Researcher: The target is a Streptomyces glyoxalase, with this sequence: MTILKTYARLWSDDLDRALPLLEELTGEQPHLRMAFEEVALAAIGDFLVIAGPAEERARYGHGSATVVVDDLDALLTTLAYAGAVITTPATPGPTGRFLYARHADGTEIEYVEWTPELVRRIIRP

The starting design is a 63-residue minibinder: GEVEEKEEEIYFDVDADNSFFKKDKKFTLEYLDEDDNTVEIDFEVLSVSDGTARVLATTRTYR

Computed backbone of the complex, before any changes:
């Protein structure tokens, strides 16, 4: 099991207002976007911006990072051995399967296993 | 100039009670491929039967 990429999560009211500074700081354009209802997400550099009205984006505000791994089942074994608690079970989503885990120290992280297509496009372009 | 668009449809099933995909919700994912074409995937739940949700993922590629 390997961590392929780690994103620091940022919350914003408006993706278009958040992105210009991040584009300047990273020298990059977003490499992944998602939209559903009034929530829009953009991945840029090592940041994941979660944008929308505060009430709408709060549904995703309980993790401090999003960590992409190559094997979510192997990760579950490691988390169990380390005493972590699974707060959202492995769930199919648009980018692949994701879960939330709270580590023994109280840190909560979203872990995701991306589809092979996304890994090829974003991690190994 | 003209914009080339390719479209691919993929169907898949997920547990209706344990998935991000919900009936009547629209989801869009977008990224750039190796040639800087925009790849856009729209996800739609077509039906829910016997605890299984059938999802259509429609991928469009354009410049």
């Amino acid at each position: 099991m390997t961590i392929l990429k780690t994103y620091a999560r940022l919350w914003s009211d408006d993706l278009d207002r958040a992105l210009p500074l991040l584009e300047e700081l990273t020298g990059e354009q977003p490499h992944l976007r998602m939209a559903f209802e009034e929530v829009a997400l953009a991945a840029i550099g090592d940041f994941l911006v979660i944008a929308g009205p505060a009430e709408e984006r709060a549904r995703y505000g309980h993790g401090s990072a999003t960590v992409v791994v190559d094997d979510l089942d192997a990760l579950l074994t490691t988390l169990a051995y380390a005493g972590a608690v699974i707060t959202t079970p492995a769930t199919p989503g648009p980018t692949g399967r994701f879960l939330y885990a709270r580590h023994a120290d109280g840190t909560e992280i979203e872990y995701v296993e991306w589809t092979p297509e996304l890994v090829r496009r974003i991690i190994r372009p | 100039g003209e914009v080339e668009e390719k479209e691919e449809e993929i169907y898949f099933d997920v547990d209706a009670d344990n998935s991000f995909f919900k009936k009547d919700k629209k989801f869009t994912l977008e990224y750039l491929d190796e040639d800087d074409n925009t790849v856009e995937i729209d996800f739609e739940v077509l039906s829910v039967s016997d605890g299984t949700a059938r999802v259509l993922a429609t991928t469009r590629t354009y410049r």

Where does it sit?

Modeller: Its second strand pairs with the target's backbone at Arg33 and Ala35. Binder Phe20 and Phe21 cover the target loop from Pro92 to Pro94, while binder Tyr31 and Glu34 reach a helix bearing Glu117, Leu118 and Arg121. All structures and binding changes here are predictions, not measurements.

Researcher: What do F21Y, L32E and D33P do together?

Modeller: Predicted affinity falls sharply. Binder Phe21 lay against the target loop, while binder Leu32 and Asp33 only grazed the target. The variant has no reliable pose. Proline may disrupt the binder's strand, but no mutation is isolated.

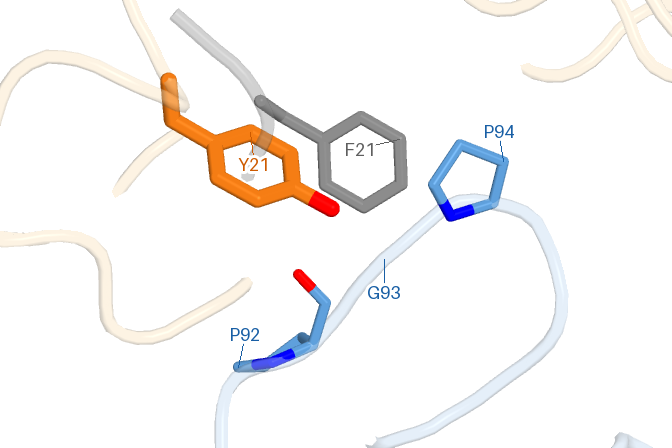
F21Y laid onto the earlier pose, with the old side chain gray, the new one orange, and target Pro92, Gly93 and Pro94 blue. Here and below, any dashes link polar atoms that lie close in one sampled model; some don't hold up in repeat predictions, and the text doesn't count them.

Researcher: And K25Y alone?

Modeller: It is expected to hurt. Binder Lys25 formed a salt bridge with target Glu37, which neutral tyrosine cannot do. That may be the cost, though the variant's placement is uncertain.

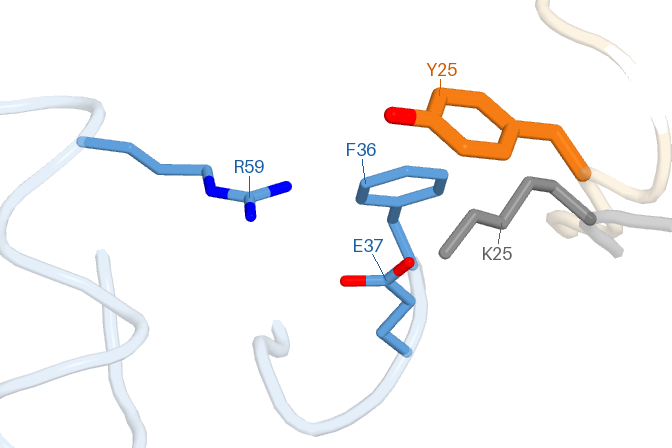
K25Y with target Phe36, Glu37 and Arg59.

Researcher: What about F21S, Y31K and E34Q?

Modeller: The modelled interface deteriorates badly, leaving no dependable pose. The binder gives up rings that lay on the target's loop and helix, plus the charge that paired with target Arg121. Any of these losses could contribute.

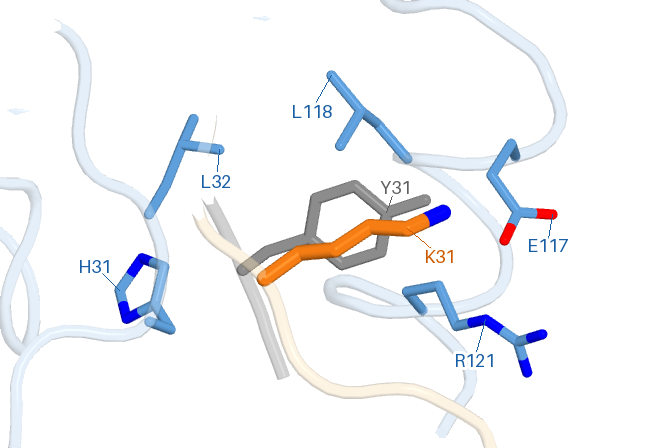
Y31K laid onto the earlier pose, with target Leu32, Glu117, Leu118 and Arg121.

Researcher: How does F21V with L29F fare?

Modeller: It is far inferior by the score. Binder Leu29 nestled against target Leu32, Met34 and Thr95. A bulkier ring may not fit there, but there is no trustworthy pose to check.

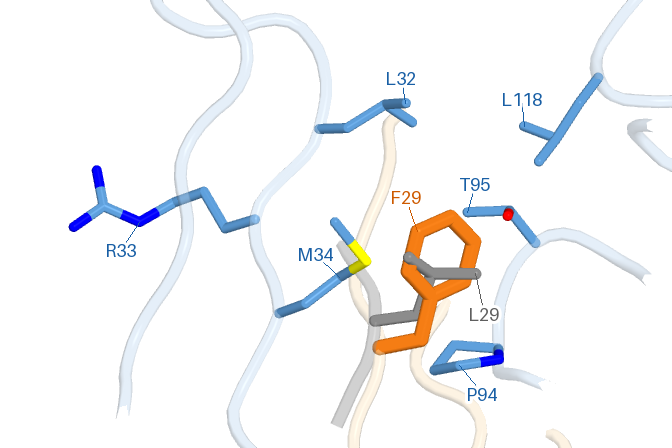
L29F with target Leu32, Met34 and Thr95.

Researcher: And F21V with N18Y?

Modeller: Predicted affinity is about unchanged, so the start remains the baseline. Binder Asn18 hydrogen-bonded to target Ala90 and Thr91; tyrosine instead leans on Thr88 and Pro89. Binder Val21 makes no lasting contact. Losing Phe21 is thus tolerable here, which casts suspicion on L29F in the previous trial, unless Tyr18 is compensating.

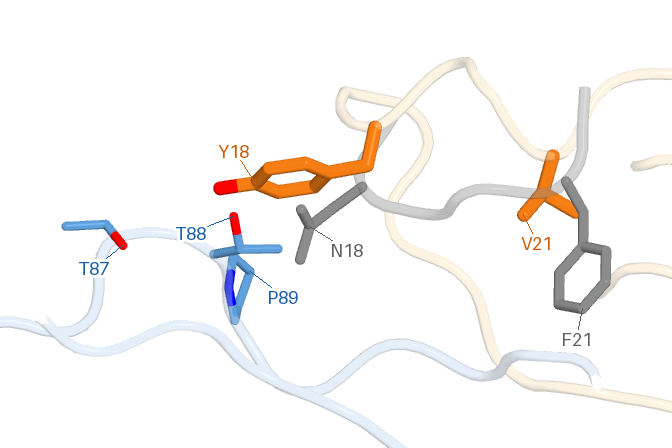
N18Y and F21V, the old binder laid onto the new pose, with target Thr87, Thr88 and Pro89.

Researcher: What does D33N do?

Modeller: It is level by the score and is not kept. Acid and amide alike only brush target Arg121, suggesting that this charge matters little.

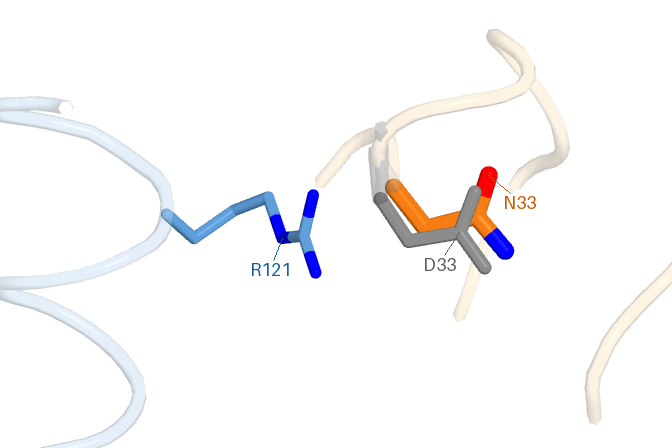
D33N with target Arg121.

Researcher: What about N18L?

Modeller: Predicted affinity rises, and this becomes the baseline. Leucine gives up the hydrogen bonds to target Ala90 and Thr91 without finding a steady partner, and binder Phe20 loses its backbone bond to target Pro92. Meanwhile, binder Phe12 settles on Pro92, and binder Glu30 on target Arg33. The benefit may be indirect; the contacts do not clearly explain it.

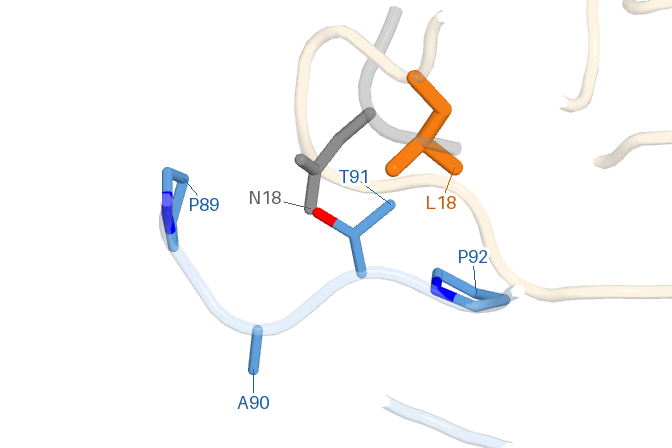
N18L with target Pro89, Ala90, Thr91 and Pro92.

Researcher: On that baseline, what of F21L and F27I?

Modeller: The pair is expected to hurt. Binder Ile27 keeps the old ring's contacts with target Phe36 and Pro94 and adds Met34, but binder Leu21 lets go of target Pro92 and Gly93. A flat ring may suit that loop better, though the earlier Val21 result argues for caution.

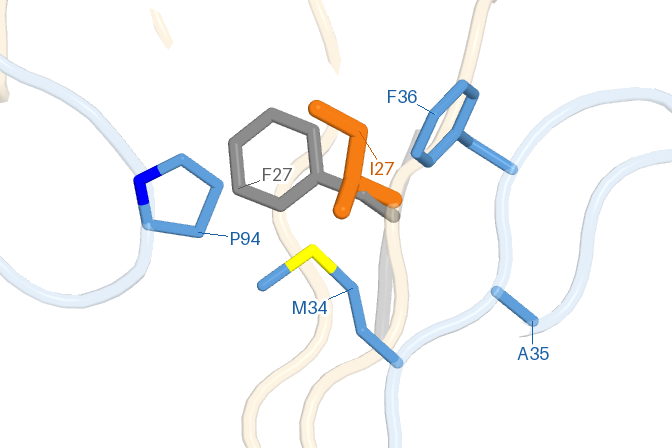
F27I with target Met34, Phe36 and Pro94.

Researcher: And L18N, F20P and K26R?

Modeller: The modelled interface deteriorates. Binder Phe20 sat among target Phe36, Pro94 and Phe98, whereas proline merely skims the loop. Binder positions 18 and 26 are marginal before and after, so the missing aromatic ring is the likeliest cause.

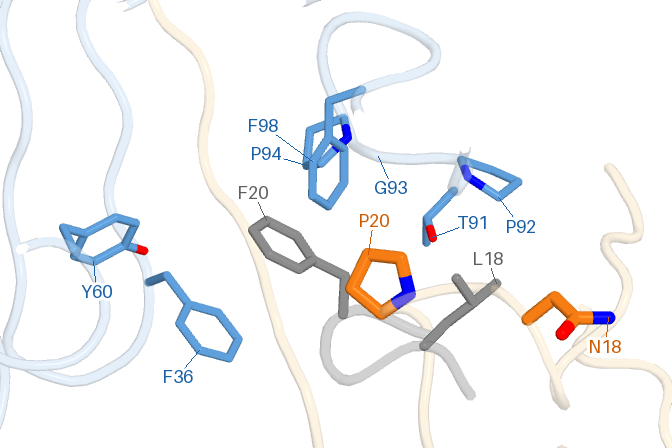
F20P and L18N with target Phe36, Thr91, Pro94 and Phe98.

Researcher: What happens with L18E, F20W and F21N?

Modeller: Predicted affinity drops steeply, and the binder cannot be placed reliably. Both phenylalanines covering the target loop are replaced. Tryptophan might crowd the space by target Phe36 and Phe98, and asparagine offers little nonpolar surface, but neither effect is separable from the added charge.

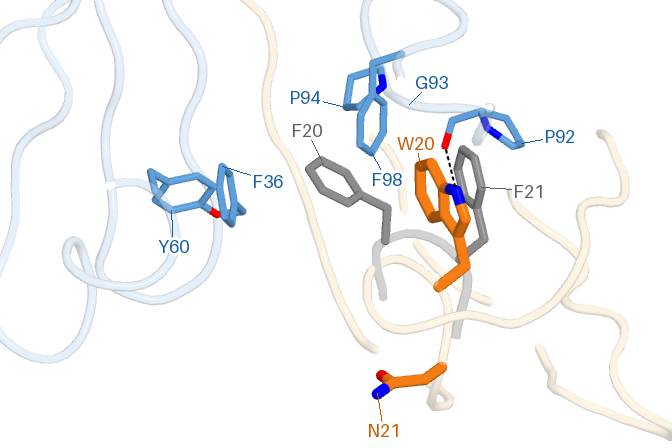
F20W and F21N with target Phe36, Pro92, Pro94 and Phe98.

Researcher: What about Y31F alone?

Modeller: It is inferior by the score. The ring still rests on target Leu32, Leu118 and Arg121, but without the hydroxyl it cannot hydrogen-bond to Glu117. Binder Glu34 also loses its salt bridge to target Arg121. The hydroxyl seems to help secure the binder against this helix.

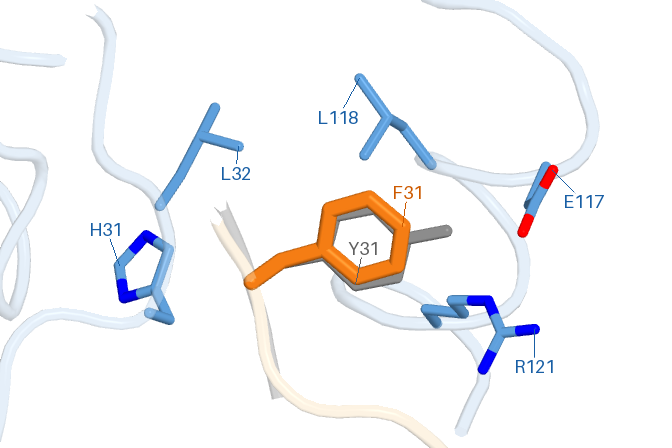
Y31F with target Leu32, Glu117, Leu118 and Arg121.

Researcher: And F20N, F21Q and E30V?

Modeller: These are expected to hurt greatly. Neither small polar replacement holds the target surface that the binder's phenylalanines covered. Binder Val30 loses packing against target Arg33 but keeps the backbone hydrogen bond. Losing both rings probably matters most.

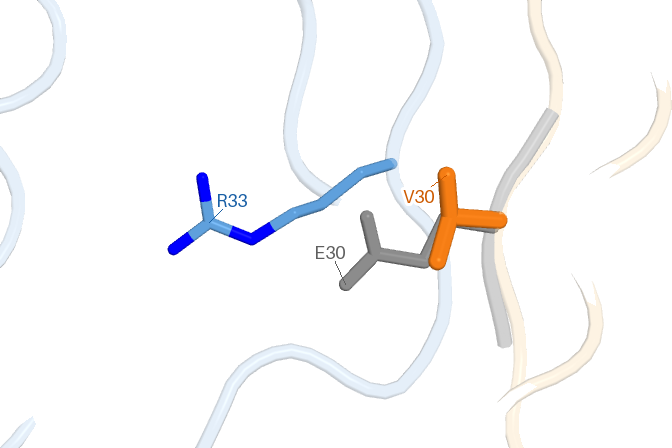
E30V with target Arg33.

Researcher: How do I10V and S49D fare?

Modeller: Predicted affinity falls. Neither binder position has a stable target contact before or after. Binder Tyr31 slips off target Leu32, perhaps through a change in the binder's own fold, but the contacts leave the cause unclear.

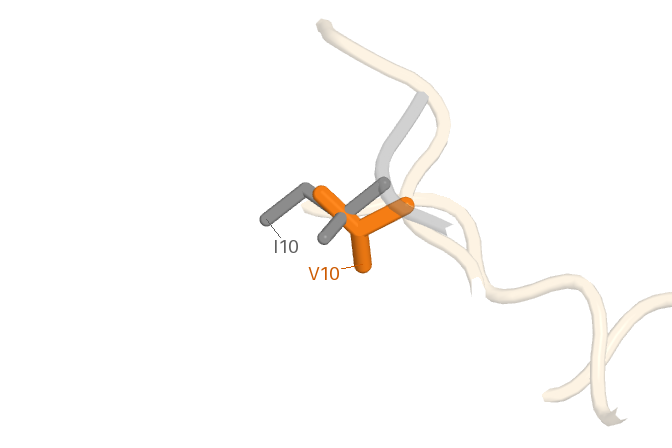
I10V, with no target residue near enough to draw.

Researcher: What about L18W, L29Q and D33Q?

Modeller: The modelled interface deteriorates severely, with no credible pose. Of these binder residues, only Leu29 had firm contacts, with target Leu32 and Thr95. Burying a polar amide there could be costly, although the other mutations may contribute.

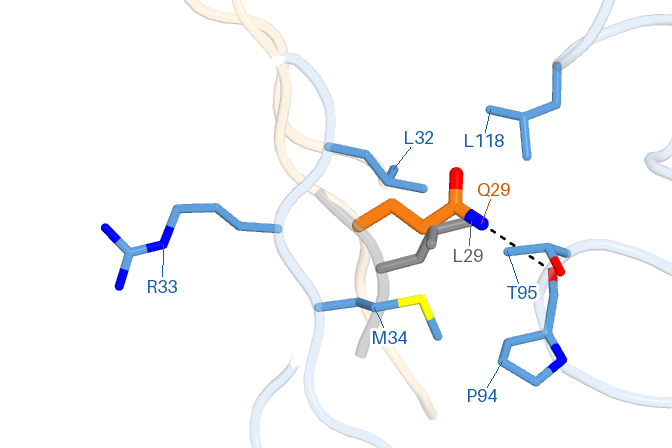
L29Q with target Leu32, Met34 and Thr95.

Researcher: And K22Q with Y31F?

Modeller: That is expected to hurt. Binder position 22 has no steady contact either way. Binder Phe31 again lacks the bond to target Glu117, and here also leaves Arg121. The result agrees with Y31F alone.

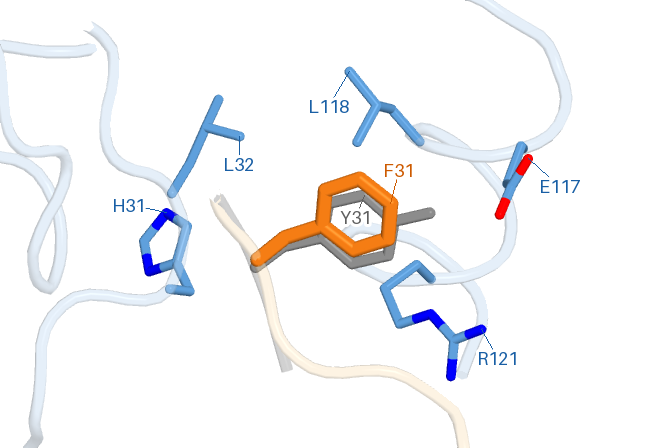
Y31F with target Leu32, Glu117, Leu118 and Arg121.

Researcher: What do F27S and L32Y do?

Modeller: The modelled interface improves, and both join Leu18 in the baseline. Binder Ser27 still meets target Phe36 but, unlike the old ring, misses Pro94. Binder Tyr32 grazes target His31 and Arg121 as leucine did, and now Pro30 too. Binder Lys25 regains packing on target Glu37, while binder Tyr31 loses target Leu32. These mixed shifts neither explain the gain nor assign it to one mutation.

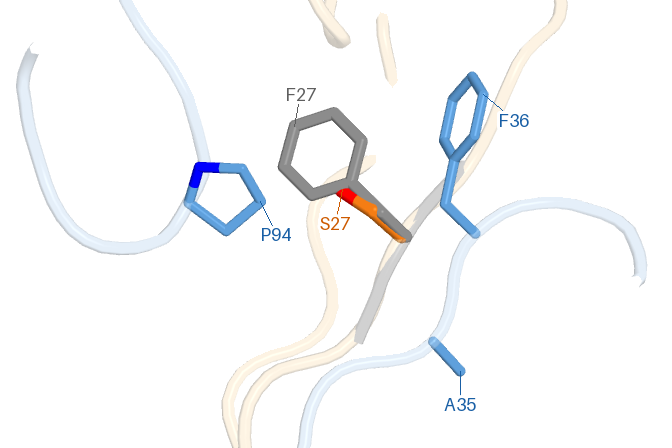
F27S with target Ala35, Phe36 and Pro94.

Researcher: And F12Y, L18N and K26I?

Modeller: This is superior by the score and becomes the baseline. Binder Tyr12 keeps phenylalanine's contact with target Pro92, and binder Asn18 rests on target Pro89, which leucine only brushed. Binder Ile26 stays peripheral, and Lys25 loses its packing on target Glu37. Beta-branched isoleucine may steady the binder's strand, but the trial cannot apportion credit.

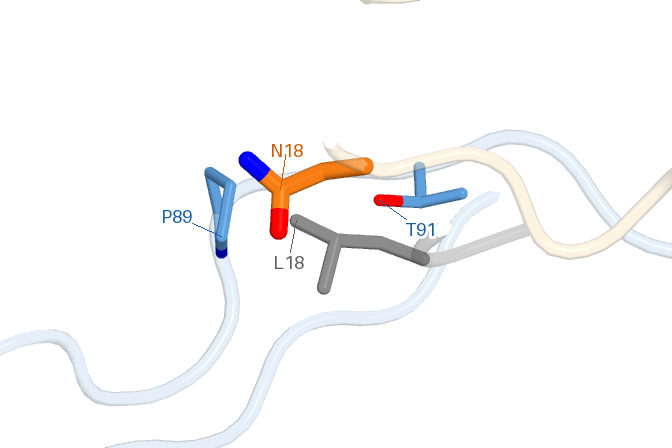
L18N with target Pro89 and Thr91.

Researcher: Which design is best overall?

Modeller: That one, with predicted affinity far above the start. It carries F12Y, K26I, F27S and L32Y, with Asn18 restored: GEVEEKEEEIYYDVDADNSFFKKDKISTLEYYDEDDNTVEIDFEVLSVSDGTARVLATTRTYR

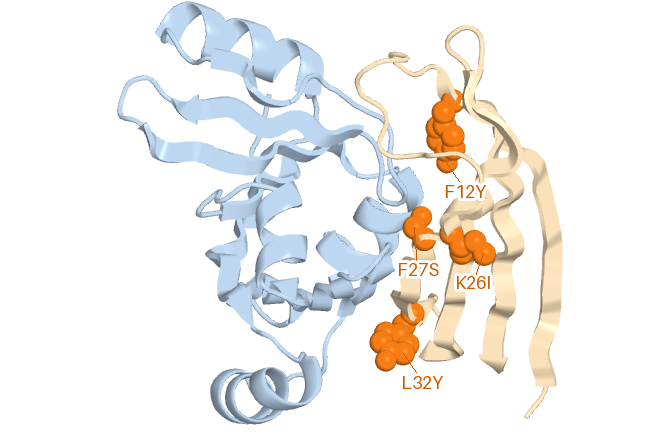
The final complex, target pale blue and binder pale orange, with side chains that differ from the start as orange spheres.

Researcher: So what does this target want from a binder?

Modeller: The predictions favor a paired strand flanked by nonpolar packing. Binder Thr28 and Glu30 bond through their backbones to target Ala35 and Arg33. Between them, binder position 29 appears to suit leucine, lying against target Leu32, Met34, Pro94 and Thr95. Phenylalanine is favored at binder position 20, against target Phe36 and Phe98, and less strictly at 21. Binder Tyr12, Val14 and Phe43 complete the cover over the target's proline-rich loop.

At the target helix, the predictions favor tyrosine at binder position 31, although the final model shows it packing against Glu117 without the hydrogen bond. Nearby, binder Glu34 pairs with target Arg121. Binder positions 18 and 27 allow more variety.

Avoid Y31F and K25Y, each predicted to hurt alone, even though Lys25 has no firm contact in the final model. On the weaker evidence of combined mutations, also avoid polar residues, proline or tryptophan at binder position 20, aromatic or polar residues at 29, and proline in the pairing strand.